Mutants of a nanobody designed against a bacterial GYD domain-containing protein

The target was a bacterial GYD domain-containing protein with this sequence: MPTYCMLINFTDQGIRTIRDGGKRIDAGRELAKSLGLTLDKLDLCMGPYDVLVHMTAPNDEAVAKFVLALASRGNVRTTTMKTFSEQEYRKMLAELPPA

The starting nanobody had this sequence: ELQLVESGGGLVQAGGSLTVSCAASGRLSSNFFVGWSRQAPGKERELVAGIVFGVWINYADTVKGRFTISRDNAKNTLYLQMNSLKPEDTAMYYCAAAKMEDDGGMNLYWGQGTQVTVSG

This is the structural model for those sequences.
Amino acid sequence: MPTYCMLINFTDQGIRTIRDGGKRIDAGRELAKSLGLTLDKLDLCMGPYDVLVHMTAPNDEAVAKFVLALASRGNVRTTTMKTFSEQEYRKMLAELPPA
Amino acid sequence: ELQLVESGGGLVQAGGSLTVSCAASGRLSSNFFVGWSRQAPGKERELVAGIVFGVWINYADTVKGRFTISRDNAKNTLYLQMNSLKPEDTAMYYCAAAKMEDDGGMNLYWGQGTQVTVSG
């Protein structure tokens, strides 16, 4: 299954209600499941982004629906990237022709 | 604030059908997610079926083609029609709803569950 990385920033609304953060994480996992996604890892970050999420999804459309559903609530803004594992990356490198 | 009460569970023979219902104390149409999860003894709770924004419906692979989620917004009731039941479907079935509050907060509500037991 394809994997993705989502970088999340809280909006002003999201920060004002940050004490509900645990409930938002729980609801977000159920939302992801209902769209066919798994949130494999979720980390609080320091720096230009607030949360990092690693996800597994069946396709790009499932991820797009998740992003729309998540952002429409006004608590977060997201930047999403498709990722390949180190094993997948090494496999692609091994397919390159000899120098 | 939102209360969810499941009903309709019971004992059913393998290959049989059963409908479980979830009555909500408030408007389900105001929830961005409603769905059914199940937990068998010794296993983690898993999503069975969900509706996002009333339009995006998904099922767990283990139930696709056999189970149908639906809702009646006028009655504030969520349904799960289960056909071709297997012993592996034996579990406590939970209704869930996620509601966005006016201040942007979000609450996930769970029912107490209804037991479905498939024999044979």

All structures and changes in binding were predicted by computer, and none was measured experimentally.

The first mutant carried F32S in CDR1, where Phe32 lay against the target's Leu31 and Arg73. The mutation was expected to make little difference, and the starting design remained the running best. Ser32 made no lasting contact, suggesting that the ring's contacts were dispensable.

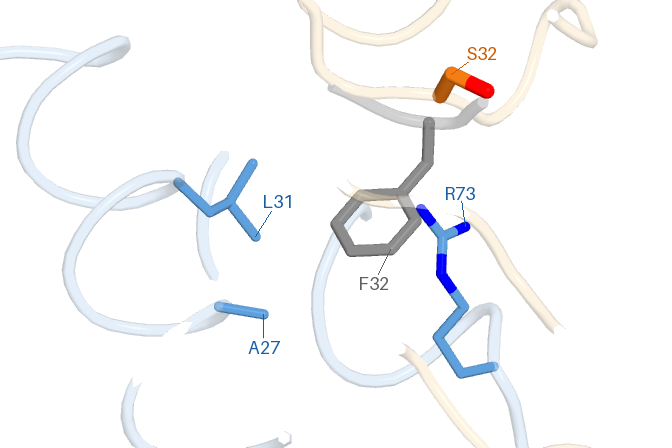
F32S with target residues Ala27, Leu31 and Arg73, showing the old side chain in gray, the new one in orange and the target's residues in blue. The close-ups each come from a single predicted structure, whose polar contacts are dashed; the text counts only contacts that most of the models share.

Next, F33K replaced a CDR1 ring that rested on the target's Glu30 and Ser34. It was expected to hurt and was dropped. The mutant could not be placed reliably on the target. Although lysine might have paired with Glu30, losing a nonpolar side chain probably mattered more.

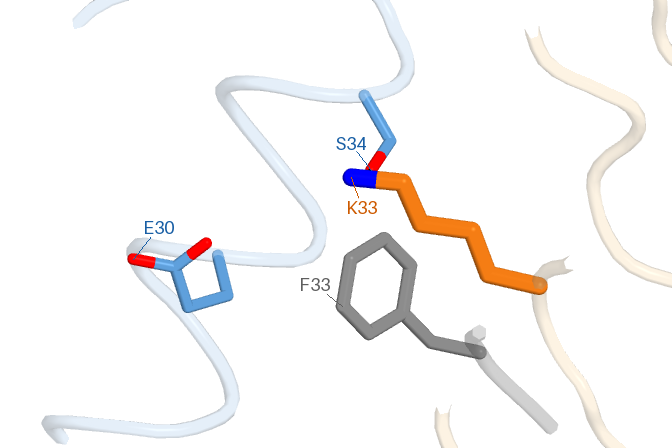
F33K beside target residues Glu30 and Ser34.

In CDR3, M100F changed a methionine that leaned on the target's Arg73. This was expected to help, and the mutant became the running best. Phe100 kept the same partner, and its flat, rigid ring may have suited arginine's planar charged group better than a flexible chain did.

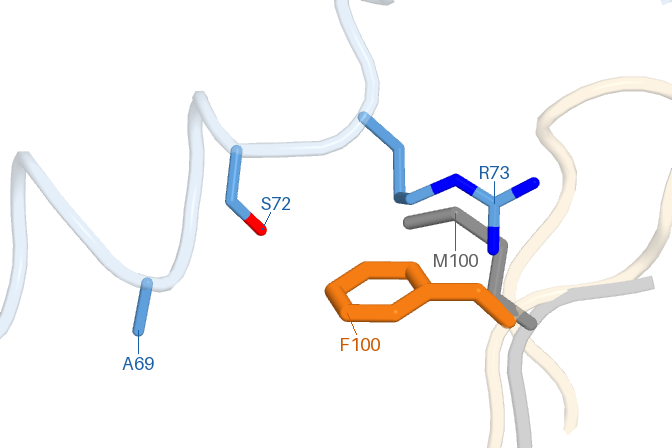
M100F with the target's Ala69, Ser72 and Arg73.

With Phe100 in place, F53M altered the CDR2 residue covering the target's Ala69. Predicted binding hardly moved, and Phe53 was kept. Met53 also reached Ala69, although the binder's Trp56 lost contact with the target's Leu35. Covering the small alanine apparently did not require an aromatic ring.

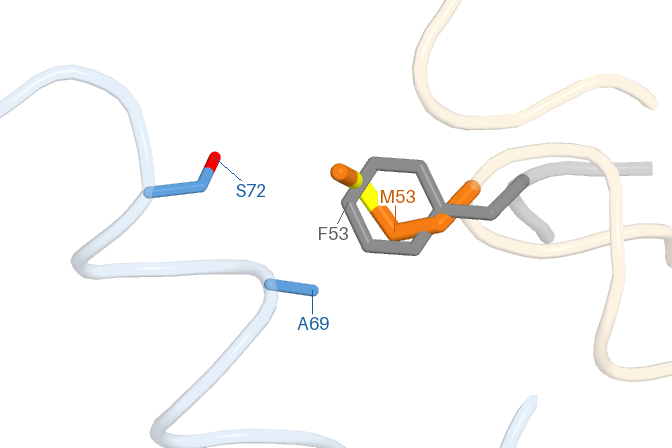
F53M near target residues Ala69 and Ser72.

W56K, also in CDR2, replaced a tryptophan lying across the target's Leu35 and Lys65. It was expected to hurt greatly and was discarded. No dependable model of the complex emerged. Lysine plausibly removed a broad nonpolar surface while bringing a positive charge near that of Lys65.

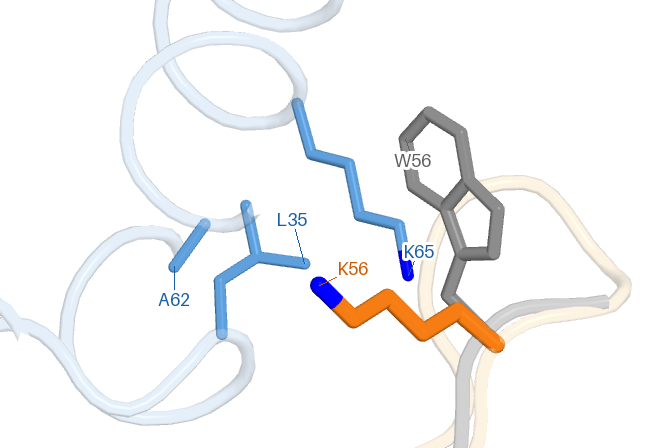
W56K, laid onto the earlier design's pose, with target residues Leu35, Ala62 and Lys65.

G104V added a side chain to a CDR3 glycine whose backbone hydrogen-bonded to the target's Asn75. The expected effect was neutral, so glycine stayed. Val104 lacked that bond and only grazed the target's Thr17 and Asp20. The binder's Asp103 also left Thr17 and the like-charged Asp20, so small losses and gains may have cancelled.

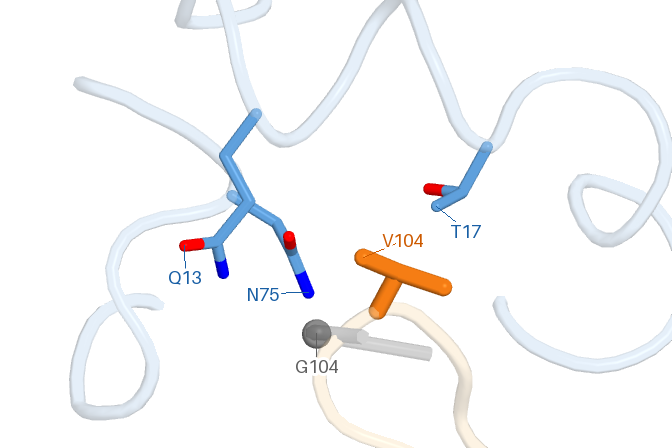
G104V with the target's Gln13, Thr17 and Asn75.

W56S put a small polar residue where the indole ring met the target's Leu35 and Lys65. Binding was expected to be badly hurt, and tryptophan was retained. The mutant's position on the target was uncertain. Since serine is uncharged, loss of the ring alone appeared enough to cause a large penalty.

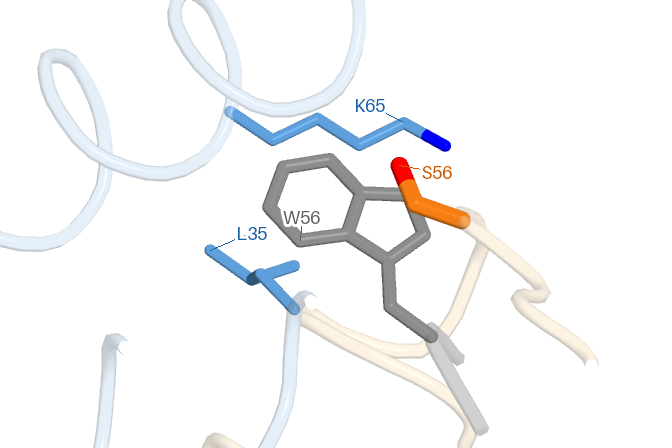
W56S beside target residues Leu35 and Lys65.

F53W enlarged the ring that sat on the target's Ala69. The mutation was expected to hurt and was not kept. With no trustworthy arrangement of the complex to inspect, the cause was unclear, though the site may have lacked room for a double ring.

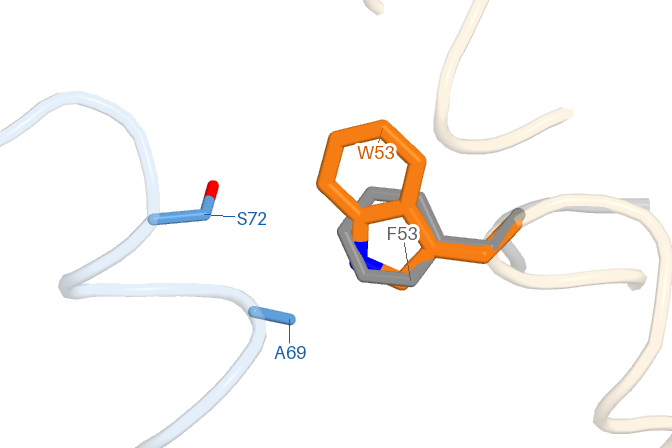
F53W with target residues Ala69 and Ser72.

W56Y substituted another aromatic residue for the tryptophan touching the target's Leu35 and Lys65. It was expected to hurt severely, leaving the running best unchanged. Its contacts could not be assigned with confidence. Aromatic character alone seemed insufficient, perhaps because tyrosine offers less nonpolar surface and ends in a polar hydroxyl.

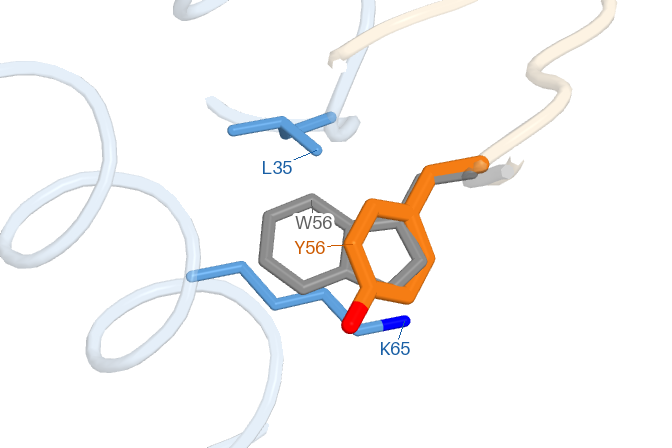
W56Y, laid onto the earlier design's pose, with the target's Leu35 and Lys65.

A98I lengthened a CDR3 alanine that had no consistent contact with the target. It was expected to help and joined M100F in the running best. Ile98 reached the target's helical residues Ala27 and Leu31, while the binder's Asp103 lost its contact with the target's Thr17. The branched side chain probably filled a nonpolar gap that alanine had left open.

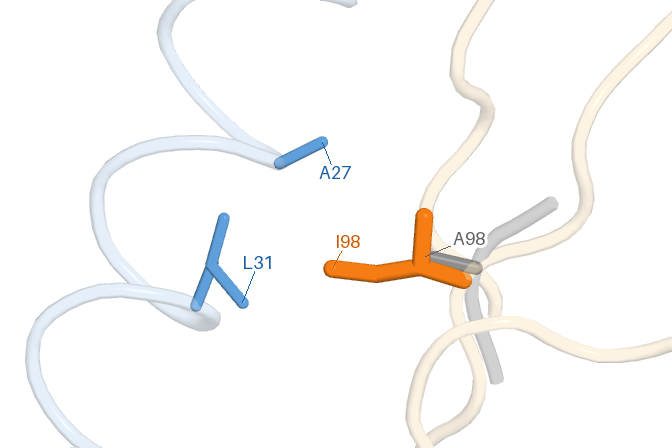
A98I beside target residues Ala27 and Leu31.

D103S removed a negative charge in CDR3 that lay close to the target's Asp20. It was expected neither to help nor to hurt, and aspartate stayed. Ser103 merely brushed the target's Gln13, Thr17 and Asp20. The repulsion between the two acids had presumably cost little.

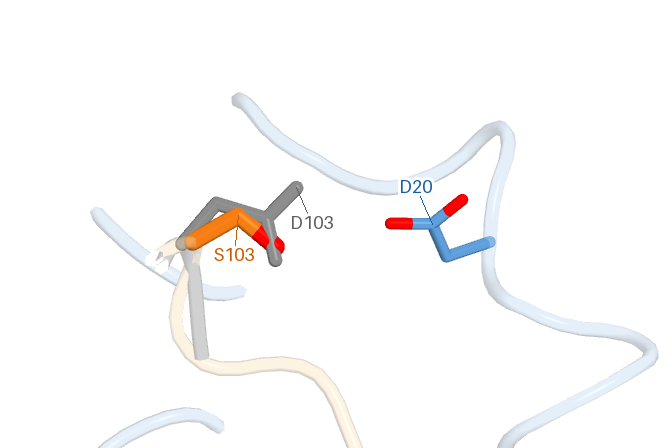
D103S with the target's Asp20.

W56F exchanged the tryptophan on the target's Leu35 and Lys65 for phenylalanine. This was expected to hurt, and it was set aside. Phe56 touched Lys65 but not Leu35. The binder's Val52 shifted from the target's Leu31 to Ser34, and its Phe53 gained contact with Lys65. The smaller ring seemed unable to span both of tryptophan's partners. The penalty was milder than for tyrosine, but the running best had changed in between.

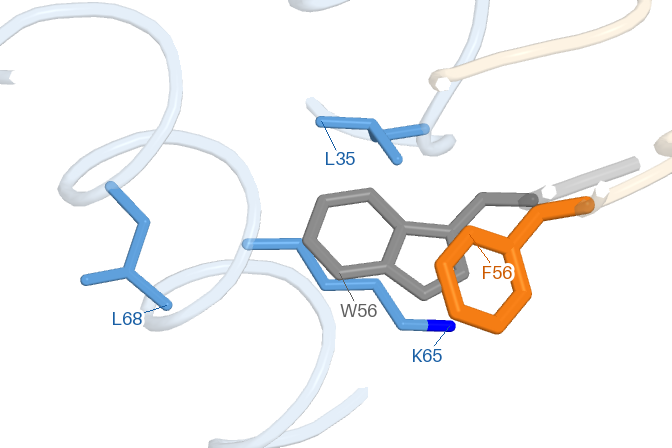
W56F with target residues Leu35, Lys65 and Leu68.

F33L replaced the CDR1 phenylalanine, which by then touched only the target's Ser34. No real change in binding was expected, and the mutation was not carried forward. Leu33 met the target's Leu31 as well as Ser34, suggesting that an aliphatic side chain could stand in for the ring.

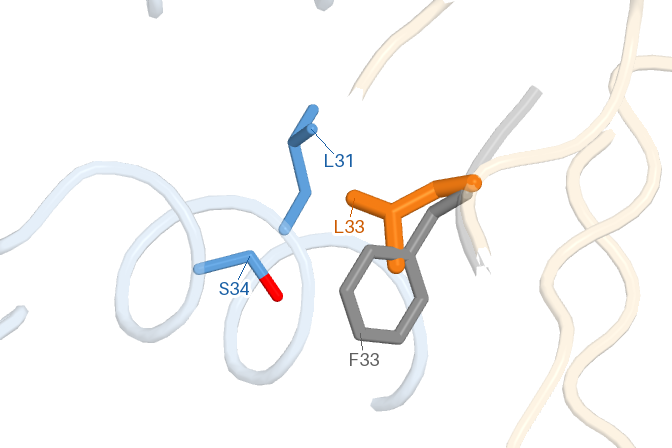
F33L near the target's Leu31 and Ser34.

F33P put proline in place of the same phenylalanine on the target's Ser34. It was expected to help greatly, and this mutant became the running best. Pro33 rested on the target's Leu31. Elsewhere, the binder's Asn58 moved from the target's Ser34 to Leu35, its Ile98 gained the target's Glu30, and its Asp103 formed a backbone hydrogen bond with the target's Gln13. Leucine had also reached Leu31 without benefit, so proline's compact shape or its restraint of the loop backbone was the likelier cause.

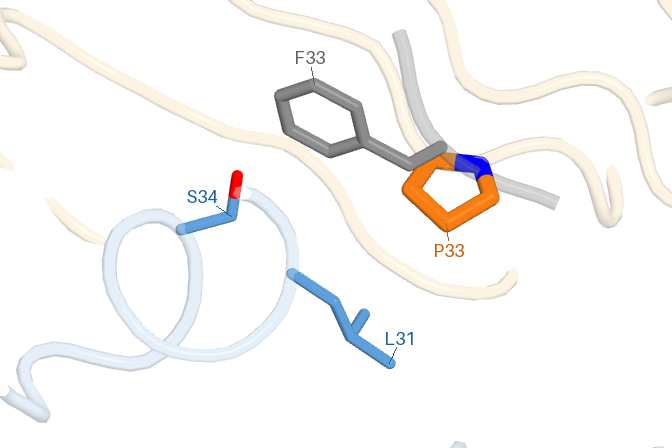
F33P with target residues Leu31 and Ser34.

On that background, F53L changed the ring over the target's Ala69 to a branched chain. Binding was expected to stay about level, so Phe53 remained. Leu53 kept the Ala69 contact, and the binder's Val52 added one with the target's Ser34. As with methionine, a medium-sized nonpolar residue appeared sufficient.

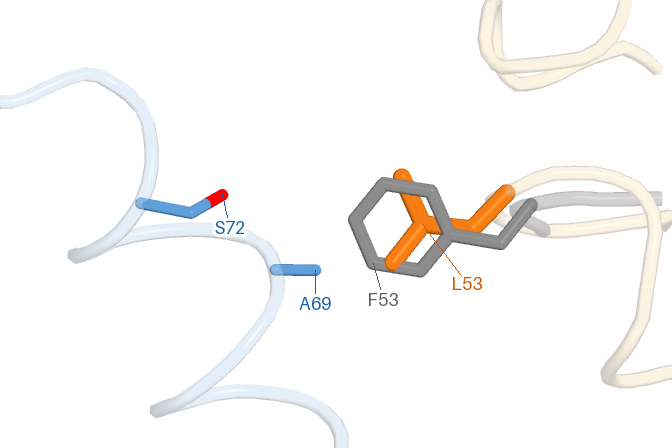
F53L beside the target's Ala69 and Ser72.

P33G removed the proline ring that lay against the target's Leu31. The mutation was expected to hurt substantially and was rejected. Gly33 had no stable contact with the target. The binder's Ile98 and Met106 lost the target's Ala27 and Leu70, respectively, and its Asp103 moved away from the target's Asp20. Glycine probably both removed nonpolar packing and loosened the loop, with effects that spread to CDR3.

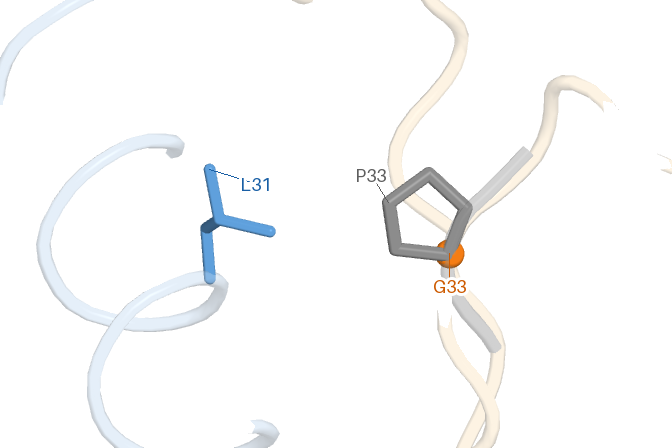
P33G with target residue Leu31.

The best design overall was F33P/A98I/M100F, which had a confidently modelled interface and was predicted to bind far better than the starting nanobody. Its sequence was: ELQLVESGGGLVQAGGSLTVSCAASGRLSSNFPVGWSRQAPGKERELVAGIVFGVWINYADTVKGRFTISRDNAKNTLYLQMNSLKPEDTAMYYCAAIKFEDDGGMNLYWGQGTQVTVSG

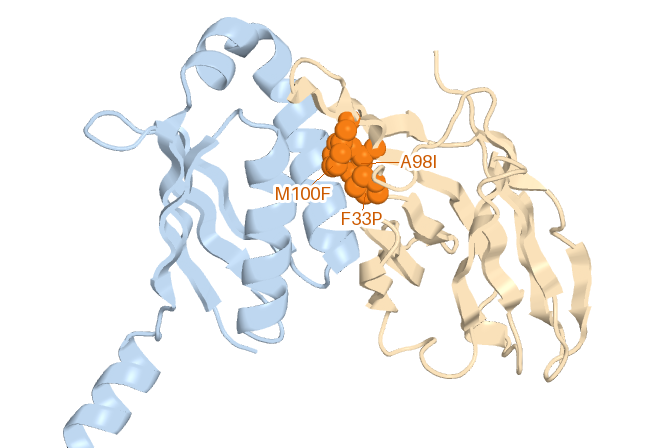
The whole final complex, with the target in pale blue, the binder in pale orange and the side chains of F33P/A98I/M100F as orange spheres.

Taken together, the predictions favored close nonpolar packing against the target's helical surface around Ala27, Leu31, Leu35, Lys65, Ala69 and Arg73. In the binder, they favored tryptophan at position 56, which spanned the target's Leu35, Lys65 and Leu68 in the final model and outperformed every replacement tried. They also favored a rigid proline at 33 against Leu31, a branched isoleucine at 98 against Ala27, Glu30 and Leu31, and an aromatic phenylalanine at 100 against Arg73. Binder position 53 accepted phenylalanine, methionine or leucine, and the single substitutions tried at 32, 103 and 104 mattered little. The predictions argued against smaller or more polar residues at 56, the bulk of tryptophan at 53, and lysine or glycine at 33.